Target, the MPN domain of UPF0758 protein Sde_3678 from Saccharophagus degradans: SLTSTTAVKQFVSAQLRHRQSEVFALILLNTQNQLIKFVELFNGTIDSASVYPREVVKTALSHNAAAVILAHNHPSGIAEPSEPDKAITKRLQQALQLVDIRTLDHLVVGDTEAVSFAERGWI

Starting antibody Fv: VH: EVQLVESGGGLIQPGGSLRLSCAASGLYLEFQKMSWVRQAPGKGLEWVSVIFGDGNTKYADSVKGRFTISRDNSKNTLYLQMNSLRAEDTAVYYCARITWIEASWGQGTLVTVSS VL: DIQMTQSPSSLSASVGDRVTITCQASQDIYDYLNWYQQKPGKAPKLLIYDADTLKTGVPSRFSGSGSGTDFTFTISSLQPEDIATYYCQQSYDYLLTFGQGTRLEIK

In silico complex, binder last:
Amino acid sequence: SLTSTTAVKQFVSAQLRHRQSEVFALILLNTQNQLIKFVELFNGTIDSASVYPREVVKTALSHNAAAVILAHNHPSGIAEPSEPDKAITKRLQQALQLVDIRTLDHLVVGDTEAVSFAERGWI
Amino acid sequence: EVQLVESGGGLIQPGGSLRLSCAASGLYLEFQKMSWVRQAPGKGLEWVSVIFGDGNTKYADSVKGRFTISRDNSKNTLYLQMNSLRAEDTAVYYCARITWIEASWGQGTLVTVSS
Amino acid sequence: DIQMTQSPSSLSASVGDRVTITCQASQDIYDYLNWYQQKPGKAPKLLIYDADTLKTGVPSRFSGSGSGTDFTFTISSLQPEDIATYYCQQSYDYLLTFGQGTRLEIK
């Protein structure tokens, strides 16, 4: 069960830290915050032109998710979110909220650390 | 639906201590930034303290060294320990979760510091 | 710290009037700005987030605009139930700051 920020960071890091391109993924959760599925959705630069809210919403609905955690890596190794990362996160949160799916966090994975939007209070 | 319920307010003499509690439901506090915001009678909103999802904390200068924010994730409860209280700490204290697109506030609990 | 300067501090208007409140940030906060309504004895209520996006269930007479450092909150046609104090709040930095508030009264 993914019941702590540390556990989620460790899980996501294991999936994404070694990837040589940016990968955007969803952690799909049920009403009890238990993992339904980890889904890799997009590859390449993560921004409004490459991350499609309709695909994120469609994926979450098709698995009956009650909540999601967003995740992506920075191949540079630096986990600090960029302004484009913040912008796409806000847009996705808004889209998911319209269909009653909570965005619990967004994790940005670098070489040695992951940054949590929730810990930063942005979500 | 997110609900936040504050308790622990009351009348206290200057120099005294109180602990405020905020019980949360519909929200799992562990991943969330949580804040205390206060409002003196007839005045505006003043940020007091924040605890981030990683446990890091920050305080307004007016309360630094006297107030401590904390939470107990197993009880899904946020706390504000207030020591060395002064008359200017008199206010309604709100527990709040404020993000880019949402704001959830409790009903507030009144703290009155007076001789 | 990001300072939020709100004006006017109080305002008196008639039912049906257009009401405008402004808020200025001490640095660029992009569109990360919230507007709240607070009625006496109640907790603040979020009306507008993201500078211009109306929260679900909020009447369409309320609107917001602006980006960067200068923001405007508007009530297009004032109603009696709009008597309240209004606050802006920046959400760019993860530390909260509020404007000092605008008390709105009906003439």

The site spans the target's helix around Lys90, its C-terminal stretch from Phe117 to Ile123, and residues near its N-terminus. Initially, heavy-chain CDR-H3 lies against the helix and C-terminal stretch, CDR-H1 reaches the N-terminal residues, and light-chain Asp50 pairs with target Lys90. Numbering is sequential along each chain. All structures and changes in binding described here are predicted, not measured.

Light-chain D93N ranks about level with the starting design. Asp93 in CDR-L3 has no persistent target contact, and asparagine only grazes target Trp122, so the charge here seems to matter little. The start remains the running best.

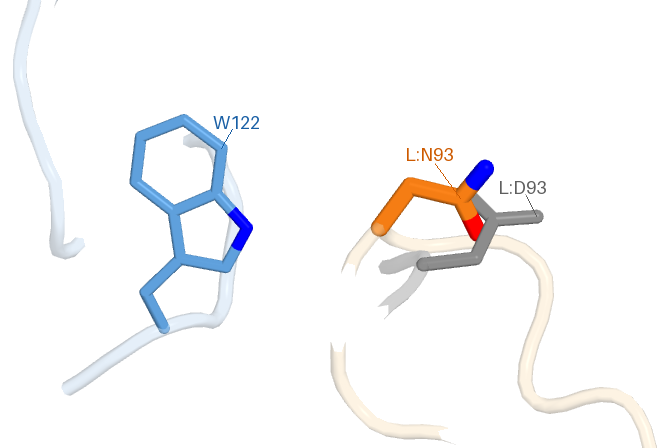
Light-chain D93N near target Trp122, with the old side chain gray, the new one orange and target residues blue. Each close-up shows one of several predicted models, with close polar atoms joined by dashes; the description keeps to bonds found in a majority of the models.

Heavy-chain Y28F + L29F + T99V + light-chain D50L is predicted to strengthen binding and becomes the running best. In CDR-H1, Tyr28 only skimmed target Asn33, whereas Phe28 settles against Asn33, Ala66, Ala67, Arg102 and Leu104, a partly nonpolar patch that may suit a ring without a hydroxyl. Position 29 makes no lasting contact either way. In CDR-H3, Val99 keeps threonine's contact with target Ile123 and adds Trp122. Light-chain Leu50 still touches target Lys90 but gives up the salt bridge, while heavy-chain Glu102 gains one with target Arg102. No single mutation can be credited.

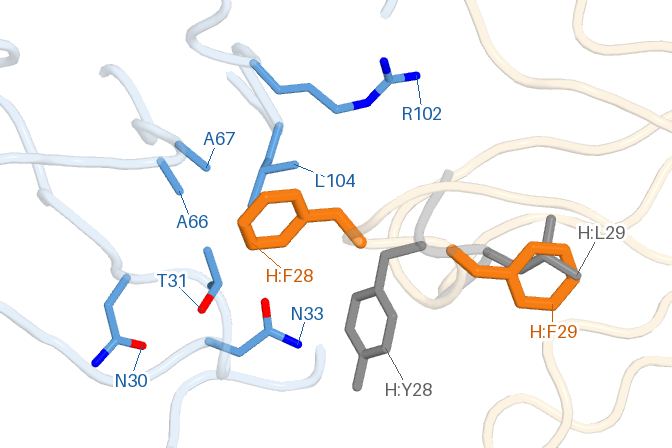
Heavy-chain Y28F + L29F near target Asn33, Ala66, Ala67, Arg102 and Leu104, with the old binder laid onto the new pose.

Heavy-chain W100V ranks far worse. Trp100 in CDR-H3 lies against target Lys86, Lys90, Phe117 and Trp122 and forms a backbone-to-backbone hydrogen bond with Trp122. With valine, the complex has no reliable predicted arrangement. A small branched side chain probably cannot span the aromatic rings and lysine stems that the indole covers.

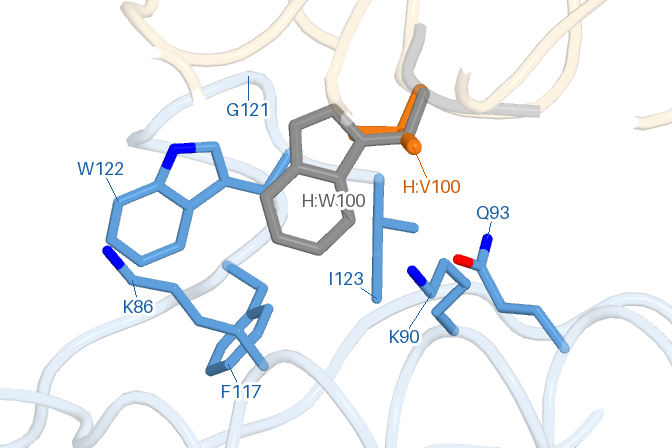
Heavy-chain W100V among target Lys86, Lys90, Phe117 and Trp122.

Heavy-chain K33A + V99F + W100R + light-chain Y94R underperforms badly in silico, and its placement on the target is uncertain. The mutations remove Lys33's hydrogen bond to the target Gly121 backbone, enlarge the residue beside Trp122 and Ile123, replace the indole, and put a positive charge where Tyr94 skirted target Arg120. Any of these could contribute.

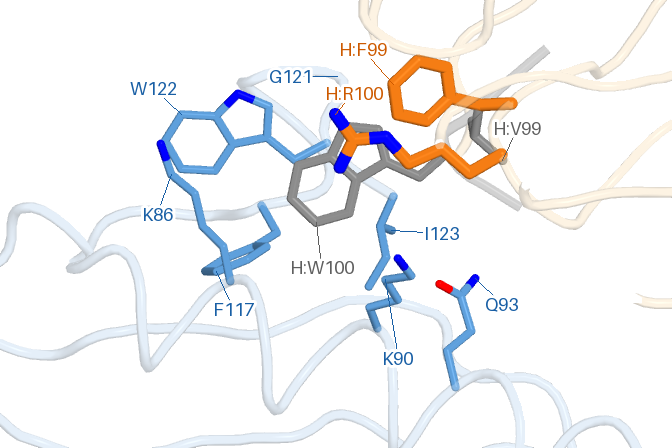
Heavy-chain W100R + V99F near target Lys86, Lys90, Trp122 and Ile123.

Heavy-chain F28H is predicted to weaken binding. Histidine hydrogen-bonds to target Asn33 and still touches Leu104, but loses Ala66, Ala67 and Arg102. Nearby, heavy-chain Glu30 loses its own hydrogen bond to Asn33. The new polar contact apparently does not repay the loss of phenylalanine's broader coverage, and Phe28 stays.

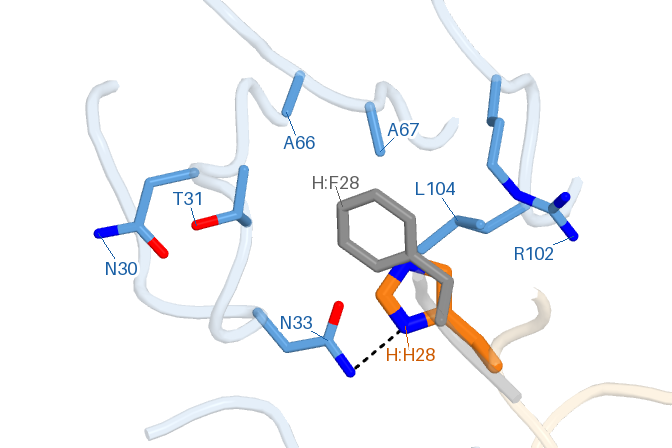
Heavy-chain F28H near target Asn33, Ala66, Ala67, Arg102 and Leu104.

Heavy-chain W100R, on its own, ranks far below the running best and cannot be docked with confidence. Arginine is long, but it lacks the indole's broad nonpolar face and would bring positive charge toward target Lys86 and Lys90. This mutation alone could account for the earlier combination's poor rank.

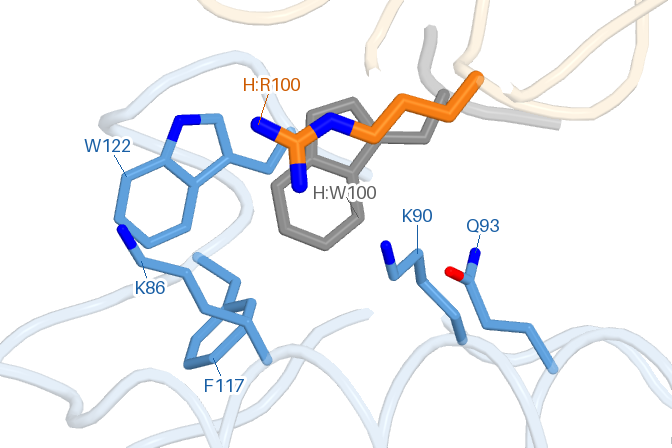
Heavy-chain W100R near target Lys86, Lys90, Phe117 and Trp122, with the variant laid onto the earlier design's pose.

Light-chain Y32F is predicted to weaken binding sharply, leaving no dependable model of the complex. Tyr32 in CDR-L1 rests against target Lys90, and only its hydroxyl is removed. A polar group may be useful on this charged surface, though the contacts show no hydrogen bond that would explain so large an effect.

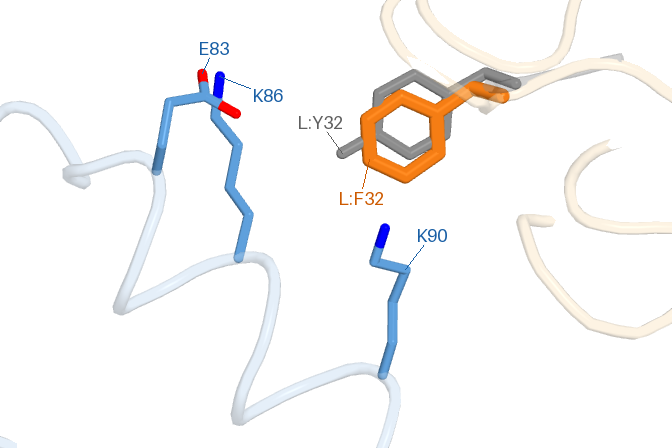
Light-chain Y32F near target Glu83, Lys86 and Lys90.

Heavy-chain F28L + R97G + light-chain Y30F + Y94H ranks much worse, with the binding mode unresolved. Phe28 loses its ring, and both tyrosines had only marginal contacts, with target Glu83 and Arg120 respectively. Removing Arg97 might ease repulsion from target Arg102, but glycine could also loosen the base of CDR-H3. These effects cannot be separated.

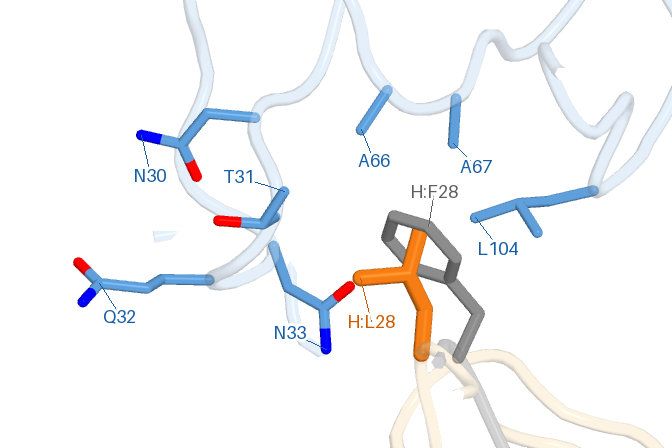
Heavy-chain F28L near target Asn33, Ala66, Ala67 and Leu104.

Heavy-chain Q32E underperforms by a wide margin in silico. Gln32 in CDR-H1 just reaches target Arg102, so glutamate might seem a natural partner, yet no credible complex emerges. The contacts do not explain this, and a nearby opposite charge is evidently no guarantee of improvement.

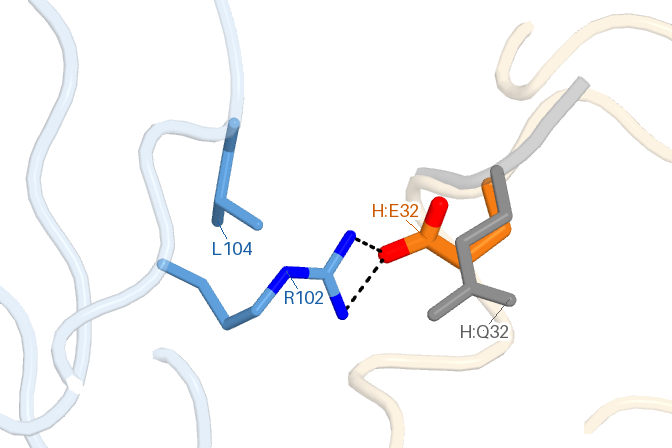
Heavy-chain Q32E near target Arg102 and Leu104.

Heavy-chain F28V + K33E + light-chain D31N + Y94I ranks far worse and has no settled orientation. The variant shrinks the side chain at the Ala66 and Ala67 patch, reverses the charge beside target Gly121, removes the charge with which Asp31 bridges to target Lys90, and replaces the ring near Arg120. Several losses are plausible, but none is isolated.

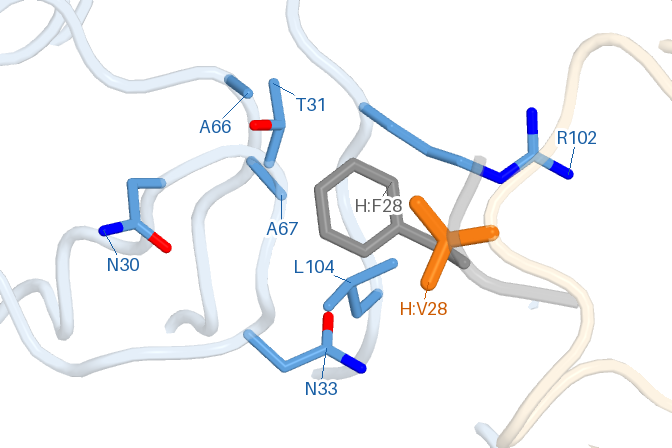
Heavy-chain F28V near target Asn33, Ala66, Ala67 and Leu104, with the variant laid onto the earlier design's pose.

Heavy-chain K33A outperforms the running best in silico and is carried forward. Lys33 in CDR-H1 touched target Gly121 and hydrogen-bonded to its backbone, while alanine makes no sustained contact. Elsewhere, heavy-chain Phe31 gains target Asn33, Trp100 gains Thr89 and light-chain Tyr30 closes on Glu83, although contacts with Gln94 are lost. Removing a long, charged side chain may let its neighbours seat better. Its presence in an earlier low-ranking combination had concealed this benefit.

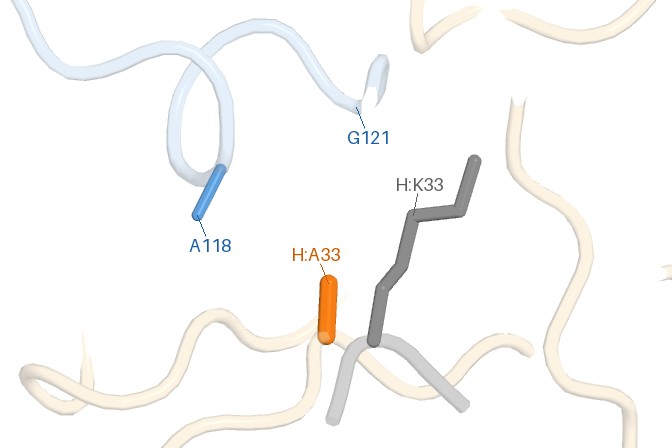
Heavy-chain K33A near target Ala118 and Gly121.

Heavy-chain D54Y is predicted to weaken binding greatly. Asp54 in CDR-H2 sits close to target Glu119, an apparently unfavourable pairing, but with tyrosine the antibody cannot be placed reliably. The ring may be too bulky, or aspartate may support the loop's turn; the contacts do not settle it.

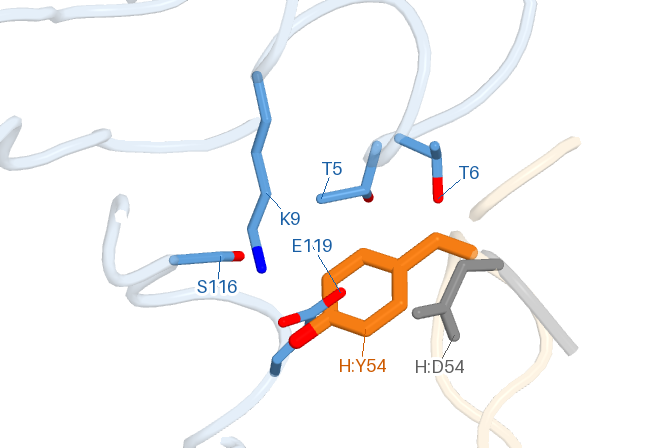
Heavy-chain D54Y near target Thr5, Lys9 and Glu119, with the variant laid onto the earlier design's pose.

Heavy-chain W100H ranks far worse, with no trustworthy docking. Histidine keeps an aromatic ring, but a smaller, more polar one, which probably cannot fill the space among target Lys86, Thr89, Lys90, Phe117 and Trp122. Together with valine and arginine, it suggests a need for both size and nonpolar surface.

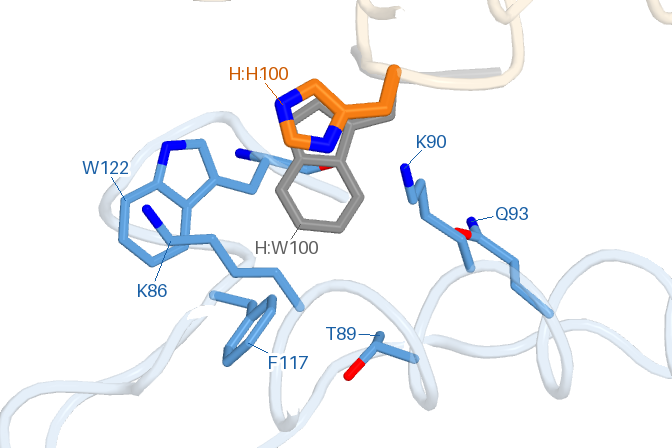
Heavy-chain W100H among target Lys86, Thr89, Lys90, Phe117 and Trp122.

Heavy-chain I101A brings a large predicted weakening of binding and leaves the complex ill defined. Ile101 leans on Gln93 in the target helix. Alanine probably falls short of it and may also give less support to the CDR-H3 loop that presents Trp100.

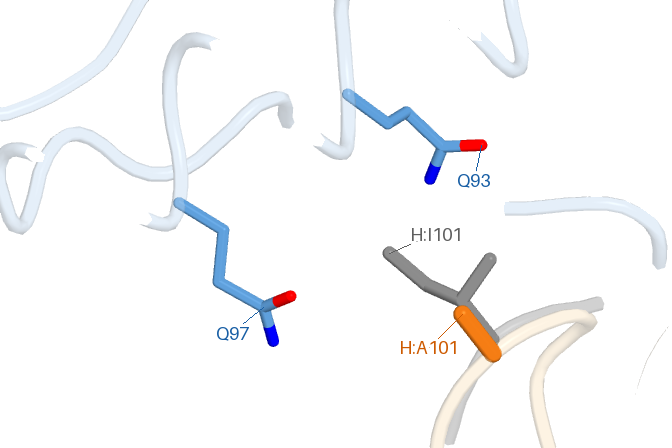
Heavy-chain I101A near target Gln93 and Gln97, with the variant laid onto the earlier design's pose.

Heavy-chain V99I underperforms heavily in silico. Isoleucine retains valine's contacts with target Trp122 and Ile123, but the surrounding interface shifts. CDR-H2 gains contact with target Glu119 and Arg120, while heavy-chain Leu27 loses Thr31 and Phe28 loses Asn30 and Ala66. The extra carbon may tilt the antibody away from the CDR-H1 patch.

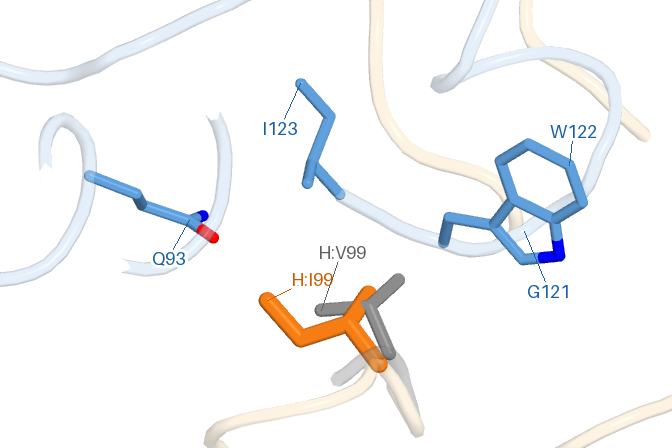
Heavy-chain V99I near target Gln93, Gly121, Trp122 and Ile123.

Heavy-chain F31N + R97Y + W100S + light-chain Y49H ranks much worse, and no convincing complex is predicted. Small polar residues replace both Trp100 and the Phe31 ring that met target Thr3, Asn33 and Leu104. Arg97 was near target Arg102, and framework Tyr49 only brushed Gln94. Earlier variants make W100S a likely contributor, though it is not tested alone.

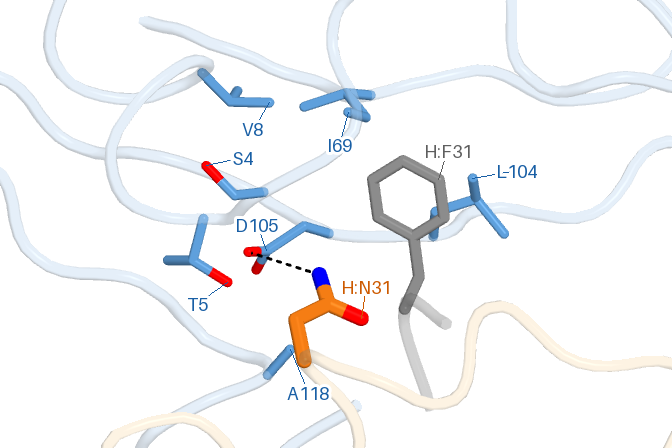
Heavy-chain F31N near target Thr5, Val8, Ile69 and Leu104.

Light-chain Y32D is predicted to strengthen binding greatly and becomes the running best. Where tyrosine simply lay against target Lys90, aspartate forms a salt bridge, alongside that of light-chain Asp31. Heavy-chain Leu27 also gains a backbone hydrogen bond to target Arg102, which loses both its salt bridge with heavy-chain Glu102 and its proximity to heavy-chain Arg97. Phenylalanine, tyrosine and aspartate rank in rising order of polarity, suggesting that position 32 benefits more from complementing the lysine's charge than from having a ring.

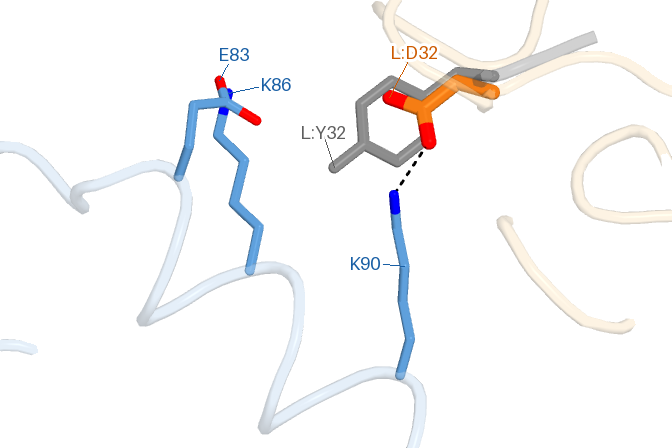
Light-chain Y32D near target Glu83, Lys86 and Lys90.

The overall best carries heavy-chain Y28F + L29F + K33A + T99V and light-chain Y32D + D50L. It ranks far better than the start, and its predicted interface is confident.

Final design: VH: EVQLVESGGGLIQPGGSLRLSCAASGLFFEFQAMSWVRQAPGKGLEWVSVIFGDGNTKYADSVKGRFTISRDNSKNTLYLQMNSLRAEDTAVYYCARIVWIEASWGQGTLVTVSS VL: DIQMTQSPSSLSASVGDRVTITCQASQDIYDDLNWYQQKPGKAPKLLIYLADTLKTGVPSRFSGSGSGTDFTFTISSLQPEDIATYYCQQSYDYLLTFGQGTRLEIK

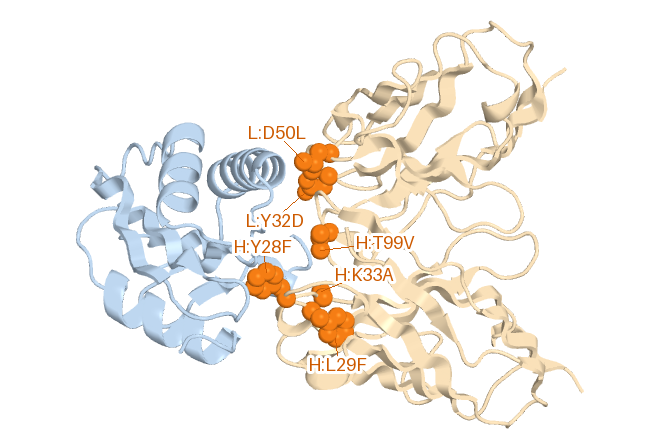
The whole final complex, with the target pale blue, the binder pale orange and side chains that differ from the start as orange spheres.

Against this target, the predictions favor two aromatic anchors and an acidic patch. Heavy-chain Trp100 fills the space among target Lys86, Thr89, Lys90, Phe117 and Trp122, flanked by a compact Val99 against Trp122 and Ile123 and by Ile101 against Gln93. Heavy-chain Phe28 covers target Asn33, Ala66, Ala67, Arg102 and Leu104, with Phe31 alongside. Light-chain Asp31 and Asp32 pair with target Lys90, and alanine is preferred to lysine at heavy-chain 33.

In the heavy chain, the predictions disfavor smaller or charged replacements for Trp100, histidine at 28, extra bulk at 99 and trimming Ile101. They also argue against phenylalanine at light-chain 32, and against heavy-chain Q32E and D54Y, even though the neighbouring target charges make those mutations look attractive.